# Mutating a nanobody against a NifU domain protein

The target is the NIF system FeS cluster assembly NifU C-terminal domain-containing protein from Thermofilaceae.

Target sequence: MVRNIVESVREEFNRMHGSEAQVKVVEWLGDGFVAEFVGSFCVTCGFYDYFEDFALMLAKRGVRVGILRVDEFEGGARVVYRFLKEGEEQRFVPERVVLIYE

Starting nanobody, numbered sequentially along the chain: QVQLVESGGGLVQAGGSLRLSCGASGTSSSINYLGWYRQASGKQRELVASISSGGRTRYADSVKGRFTISRDNAKNTVYLQMNSLKPEDTAVYYCKAFLRIDGLMQSYWGQGTQVTVSS

Modelled complex:
Amino acid sequence: MVRNIVESVREEFNRMHGSEAQVKVVEWLGDGFVAEFVGSFCVTCGFYDYFEDFALMLAKRGVRVGILRVDEFEGGARVVYRFLKEGEEQRFVPERVVLIYE
Amino acid sequence: QVQLVESGGGLVQAGGSLRLSCGASGTSSSINYLGWYRQASGKQRELVASISSGGRTRYADSVKGRFTISRDNAKNTVYLQMNSLKPEDTAVYYCKAFLRIDGLMQSYWGQGTQVTVSS
Repeated sequence: MVRNIVESVREEFNRMHGSEAQVKVVEWLGDGFVAEFVGSFCVTCGFYDYFEDFALMLAKRGVRVGILRVDEFEGGARVVYRFLKEGEEQRFVPERVVLIYE
Repeated sequence: QVQLVESGGGLVQAGGSLRLSCGASGTSSSINYLGWYRQASGKQRELVASISSGGRTRYADSVKGRFTISRDNAKNTVYLQMNSLKPEDTAVYYCKAFLRIDGLMQSYWGQGTQVTVSS
């Protein structure tokens, strides 16, 4: 069930971003998964924003994750996502929400 | 409780320089990643520069060679040195950082600081 949701969100993410960013699941963990992001994005085009966006897309489908770790490499990153336990909170603040009124 | 505190914006003539700062308050956690973003009036926000926990820096093409991002781990502060400023650099500049809070990397935005470059 959860794996199917993650794979569906992965497909949607990849359709949305094309060659700029592509994600795949490279390892399933008991309490999460490891995702690998690669693409032609520039190093400053919001690379971490893609990791946050993927997590928010999962949350929209009822799969809540937090980010444990980001391991950067040439051309991409591996992100360790952990499924949030009941009562745990993850704070993501999308850049669009914060900016206009300050 | 956790807040990012920005400073260093202002009015400057074209060709001038400014240094922006962003520091974390309300926590002892180190900044793991910080990106500087800017938003000009009527435009979409863009990422300008970033620095990761390992010290890798990244820059948008429009600012390469003019802007330098750096960090001072002892002060838990990240800086953006902006040189050779142009009128098109005029924008509100925001920092966004990831900090480890309760075992997870969580993101925070600063309040923004206005940079105005006159011709």

All structures and binding outcomes here are computer predictions, not measurements.

## S52K

Which way does S52K move predicted binding?

Result: Downward; predicted binding deteriorates. In the binder's CDR2, Ser52 only grazes target Tyr48 and Glu72. Lysine packs against Glu72 and forms a salt bridge, so the contacts alone don't explain the loss. Confining a long, flexible side chain may cost more than the charge pair returns.

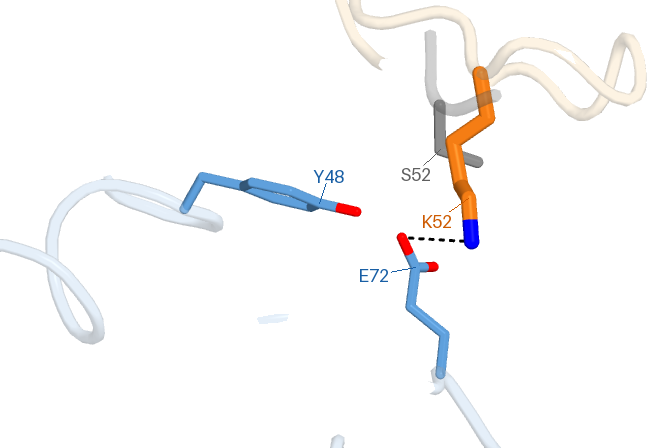
S52K beside target Tyr48 and Glu72, with the old side chain gray, the new one orange and target residues blue. Here and below, any dashes link polar atoms that lie close in one sampled model; the text follows the consensus of the predictions, so the two can differ.

## S52A

Is predicted binding diminished in the S52A variant?

Result: No, it is predicted to be about the same. Alanine still brushes target Glu72, suggesting that the serine hydroxyl contributes little at this stage. The template keeps Ser52.

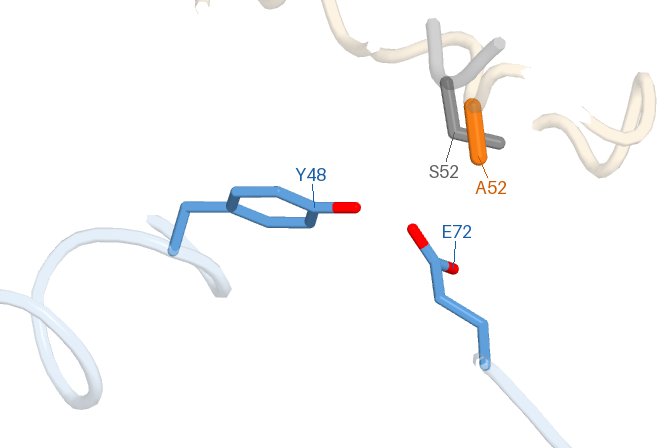
S52A with target Tyr48 and Glu72.

## S107F

Say we put S107F into the binder. Gain, loss, or no real change?

Result: A predicted loss. In CDR3, Ser107 hydrogen-bonds to target Glu52 and, through its backbone, to target Arg91. Phenylalanine trades those bonds for packing against target Tyr48, Glu52 and Phe92, while binder Phe98 shifts its contacts. This spot appears to suit a small polar residue.

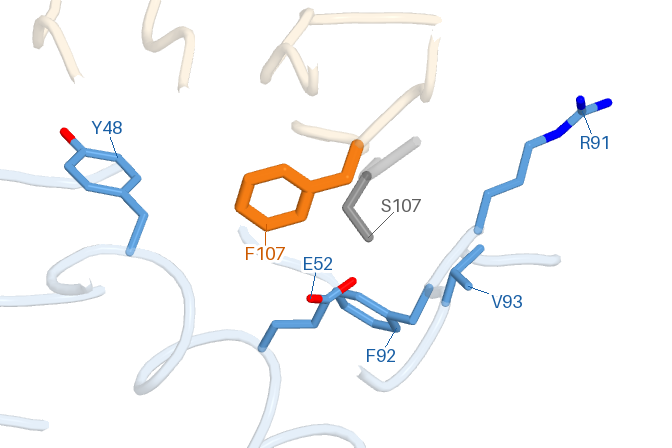
S107F among target Tyr48, Glu52, Arg91 and Phe92.

## R100K and L104P

Does pairing R100K with L104P enhance binding?

Result: No, it sharply reduces predicted binding. In the template's CDR3, Arg100 hydrogen-bonds to the backbone of target Leu68, and Leu104 rests on target Gly66 and Leu68. The variant cannot be placed reliably on the target. Proline may distort the loop, but either mutation could be responsible.

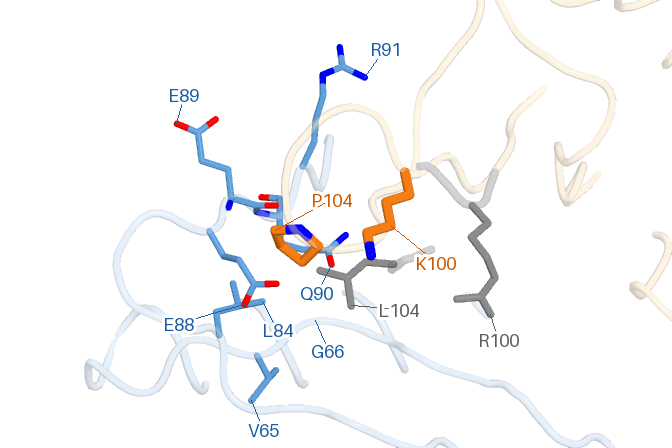
R100K and L104P overlaid on the template's pose, near target Gly66, Leu84 and Glu89.

## Y33L and R100L

Is Y33L with R100L a gain, a loss, or neutral?

Result: Neutral in the prediction, so the template stays. In CDR1, Leu33 keeps tyrosine's contact with target Tyr48 and adds target Val70. Binder Leu100 makes no lasting contact, giving up arginine's hydrogen bond, and binder Tyr37 exchanges target Asp49 for Glu95. Gains and losses may cancel.

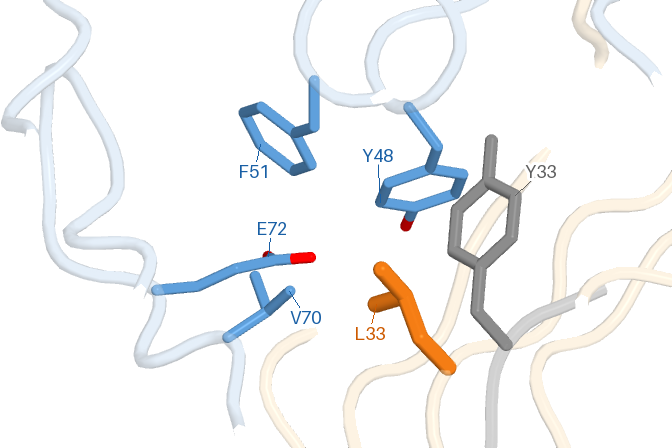
Y33L with target Tyr48, Phe51, Val70 and Glu72.

## Y33H and F98W

In which direction do Y33H and F98W take binding?

Result: Steeply downward in the prediction, with no dependable bound arrangement. The template's Tyr33 and CDR3 Phe98 both lean on target Tyr48, and Phe98 also meets target Glu52. A more polar ring at one position and a bulkier ring at the other may disrupt that shared packing, though their effects cannot be separated.

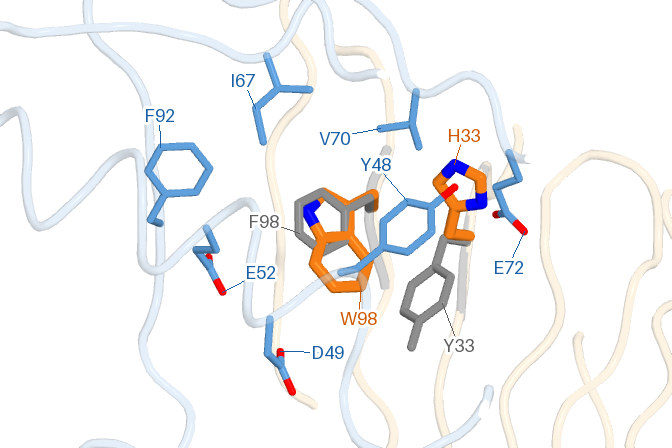
Y33H and F98W overlaid on the template's pose, near target Tyr48, Asp49 and Glu52.

## S52T and M105S

Is binding diminished by S52T plus M105S?

Result: Yes, predicted binding is greatly diminished, and no convincing complex emerges. The template's CDR3 Met105 packs against target Ile67 and pairs with it backbone to backbone. Serine lacks that hydrophobic reach, a plausible cause, although threonine at the lightly engaged binder position 52 may contribute.

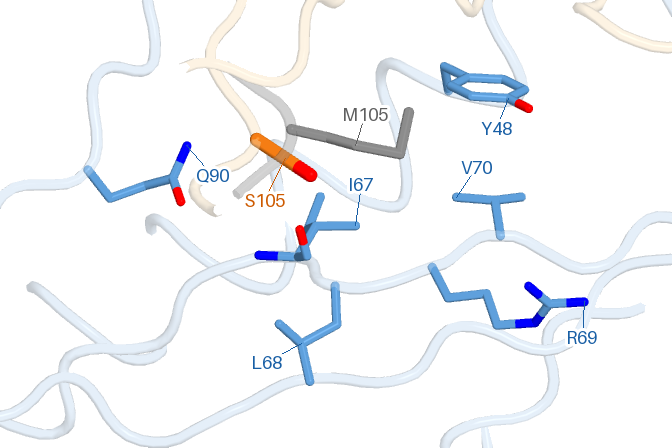
M105S overlaid on the template's pose, near target Tyr48, Ile67 and Gln90.

## Y33F and L104I

Suppose the binder carries Y33F and L104I. Gain, loss, or no real change?

Result: A large predicted loss, leaving the binder's placement uncertain. Y33F removes a hydroxyl from the ring touching target Tyr48, while L104I moves a branch point in the side chain touching target Gly66 and Leu68. Both look conservative, and the contacts don't explain so large a drop.

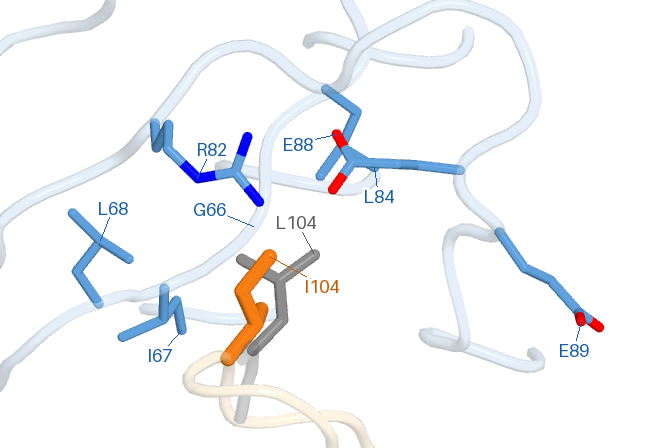
L104I with target Gly66, Ile67 and Leu68.

## R100Y

Does the R100Y variant enhance binding?

Result: Yes, it enhances predicted binding and becomes the template. Where binder Arg100 hydrogen-bonds to the backbone of target Leu68, tyrosine packs against that leucine and bonds to the backbone of target Val70. A ring tipped with a hydroxyl seems well suited to a hydrophobic strand with available backbone groups. Elsewhere, binder Tyr33 gains packing and a hydrogen bond with target Phe47, and binder Met105 reaches target Tyr48.

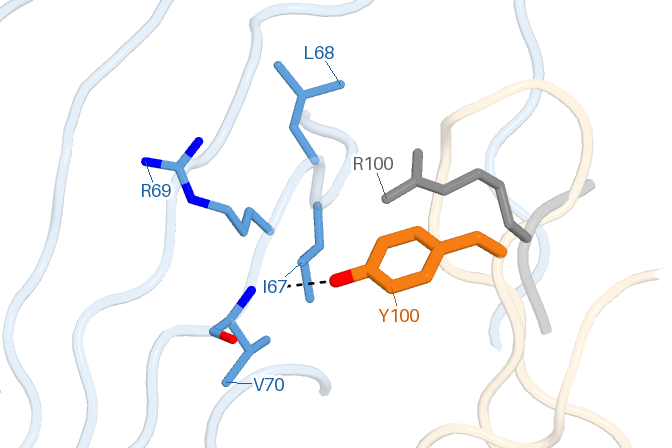
R100Y along target Ile67, Leu68, Arg69 and Val70.

## Y33I

Which way, if any, does Y33I shift binding?

Result: Downward; modelled binding weakens. Isoleucine still touches target Tyr48 but loses tyrosine's packing against target Phe47 and the bond to its backbone. The template's hydrogen bond from binder Ser52 to target Glu72 also disappears. Tyrosine's reach and hydroxyl probably both help here.

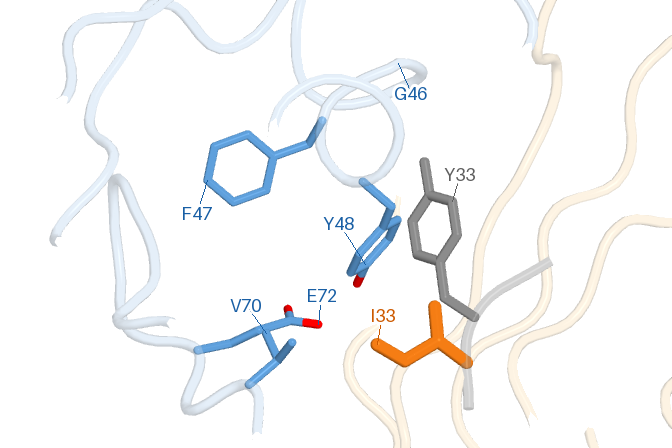
Y33I with target Phe47, Tyr48 and Glu72.

## Q106H

Does Q106H diminish binding?

Result: No, predicted binding is essentially unchanged. In CDR3, histidine packs against target Arg91 as glutamine does, but drops the hydrogen bond to its backbone. Binder Gln39 gains contact with target Ile100. The lost bond seems dispensable or compensated, and the template stays as it is.

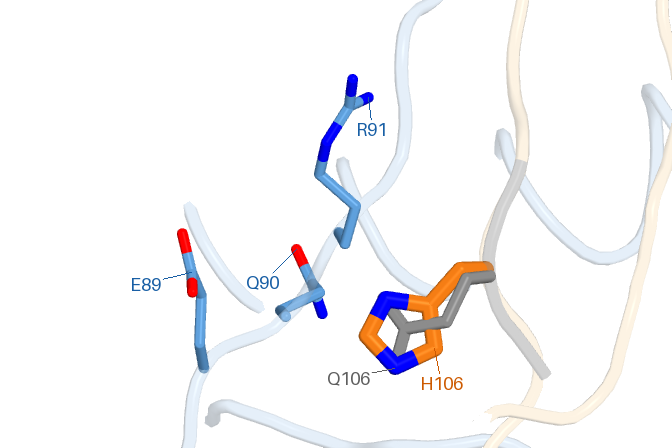
Q106H beside target Glu89, Gln90 and Arg91.

## S28D

Say we introduce S28D. Gain, loss, or no real change?

Result: No real change is predicted, and the mutation is not kept. Neither serine nor aspartate at this CDR1 position touches the target consistently, so the added charge presumably has no partner.

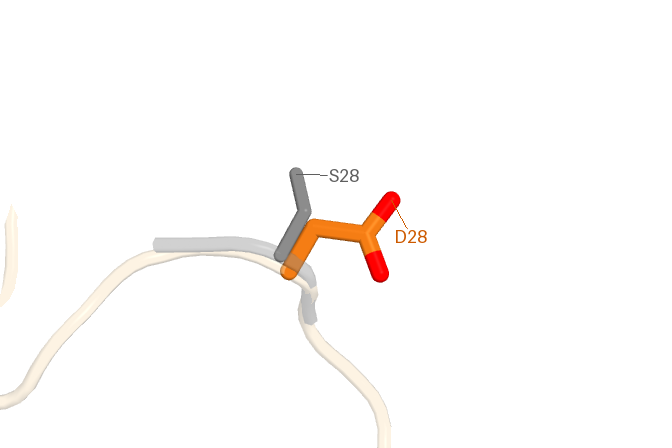
S28D, with no target residue near enough to draw.

## M105P

Does M105P strengthen binding?

Result: No, predicted binding falls sharply, with no trustworthy docked structure. Binder Met105 nestles against target Tyr48, Ile67 and Val70, and its backbone bonds to target Ile67 and Gln90. Proline is shorter, restricts the backbone and has no amide hydrogen to donate, so it probably disrupts both packing and pairing.

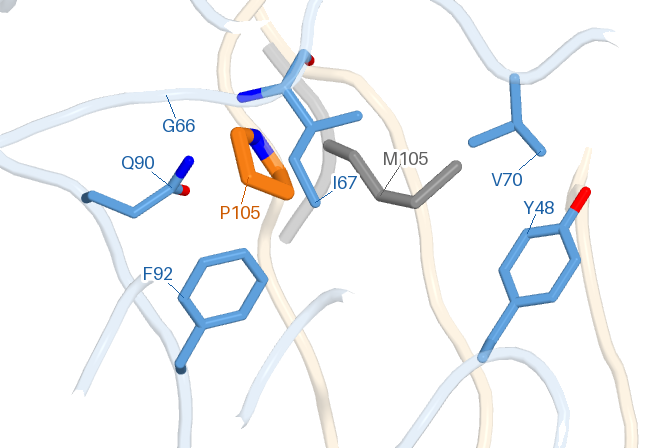
M105P overlaid on the template's pose, near target Tyr48, Ile67, Val70 and Gln90.

## Y100R and Q106Y

Which label fits Y100R with Q106Y: gain, loss, or neutral?

Result: A predicted loss. Binder Arg100 returns to bonding the backbone of target Leu68, giving up tyrosine's packing. Binder Tyr106 touches target Arg91 without glutamine's hydrogen bond, and neighboring Ser107 loses bonds to the backbones of target Arg91 and Val93. Undoing R100Y likely hurts, while the share of Q106Y is unknown.

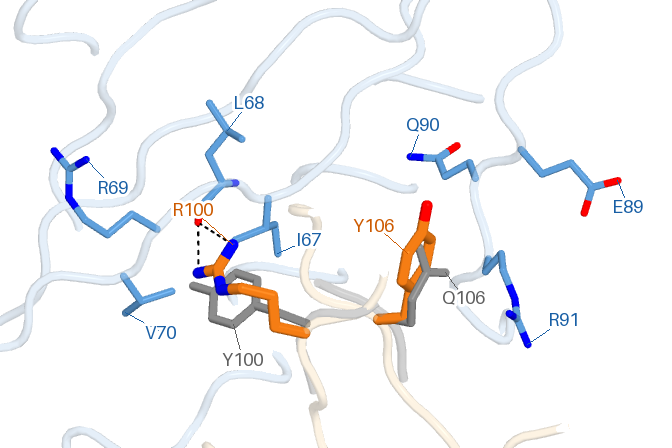
Y100R and Q106Y with target Leu68, Val70 and Arg91.

## Y33L and R56Y

Where does binding go with Y33L and R56Y?

Result: Downward; computed binding deteriorates. Binder Leu33 contacts target Gly46 and Tyr48 but lets go of Phe47. In CDR2, Arg56 only skims target Phe73 and Glu74, whereas tyrosine settles against target Thr44. The lost Phe47 contacts echo Y33I, and the earlier, neutral Y33L variant came from a template that lacked them. Still, R56Y may contribute.

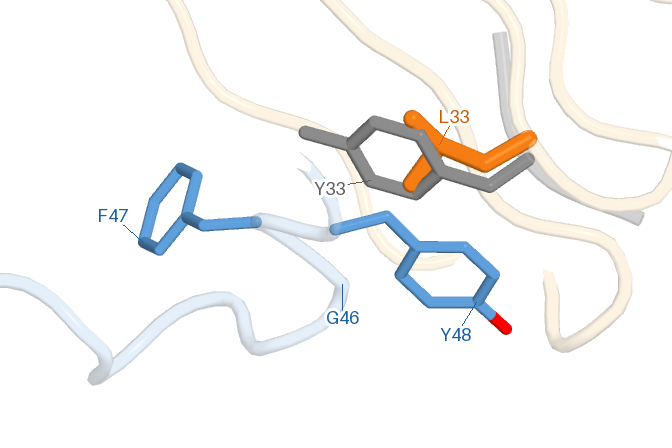
Y33L beside target Gly46, Phe47 and Tyr48.

## N32T and Q106H

Is binding diminished when N32T accompanies Q106H?

Result: No; predicted binding is enhanced, and both mutations enter the template. In CDR1, Asn32 hardly reaches target Tyr48, whereas threonine, with its methyl group, packs against it. Binder His106 again keeps contact with target Arg91 without the hydrogen bond. Because Q106H alone is neutral, the gain likely comes from N32T, by itself or in cooperation with the histidine.

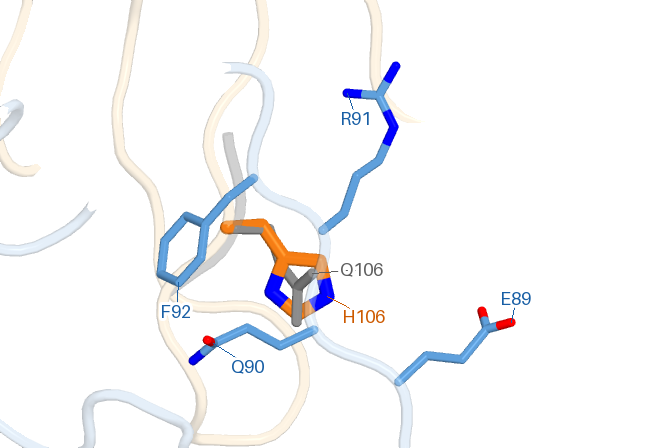
Q106H with target Glu89, Gln90, Arg91 and Phe92.

## S30P and Y100R

Suppose we add S30P and Y100R. Gain, loss, or no real change?

Result: A large predicted loss. Binder Arg100 again trades packing against target Leu68 and the bond to target Val70 for a single bond to the Leu68 backbone. CDR1 position 30 has no stable contact before or after, but nearby Thr32 loses target Tyr48, and Tyr33 loses its bond to target Phe47. Proline may reshape CDR1, though that bond also vanishes in the other Y100R variant.

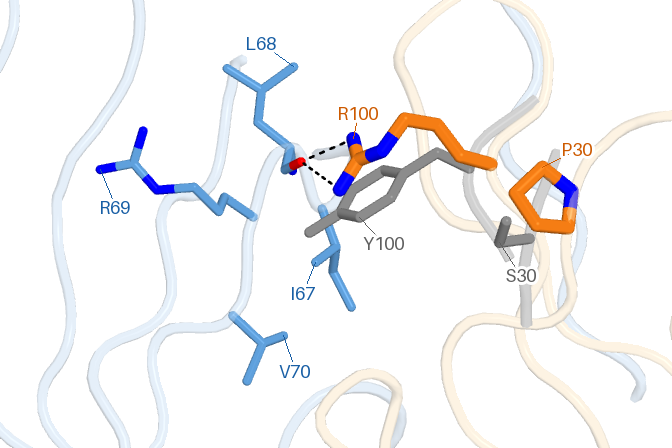
S30P and Y100R, with target Ile67, Leu68, Arg69 and Val70.

## The design with N32T, R100Y and Q106H

The best design carries these three mutations and is predicted to bind far better than the starting nanobody, with a confidently modelled interface.

Final sequence: QVQLVESGGGLVQAGGSLRLSCGASGTSSSITYLGWYRQASGKQRELVASISSGGRTRYADSVKGRFTISRDNAKNTVYLQMNSLKPEDTAVYYCKAFLYIDGLMHSYWGQGTQVTVSS

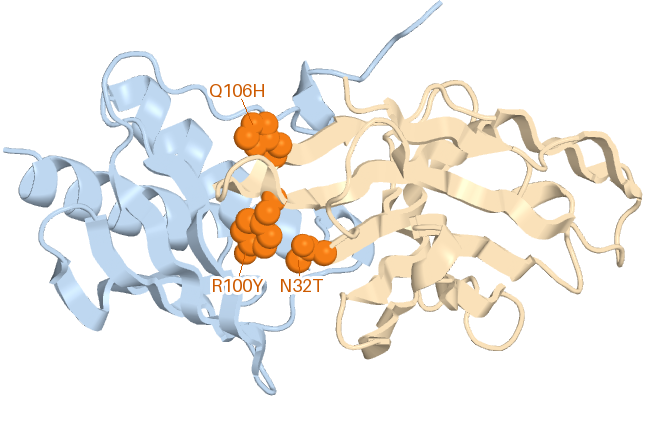
The final complex, with the target pale blue, the binder pale orange and the mutated side chains as orange spheres.

## What this target wants

The predictions favor a CDR3 that combines hydrophobic packing with backbone hydrogen bonds along the target strand from Gly66 to Val70. Binder Tyr100 supplies a ring and a hydroxyl, Leu104 supplies aliphatic packing, and Met105 offers a long nonpolar side chain on a backbone free to pair.

They also favor surrounding target Tyr48 with binder Thr32, Tyr33, Phe98 and Met105, with Tyr33 bonding to the backbone of target Phe47. The target's acidic residues get polar partners: binder Lys96 forms salt bridges with Asp49 and Glu52, supported by hydrogen bonds from binder Tyr37 and the small Ser107. Binder residues 106 to 109 cover the target loop around Arg91 and Val93.

The predictions argue against proline at binder position 105, a bulky ring at 107, lysine at 52, a return to arginine at 100, and an aliphatic residue at 33 once Tyr33 engages target Phe47. Changes at binder positions 98 and 104 also look risky, though that evidence comes only from paired mutations.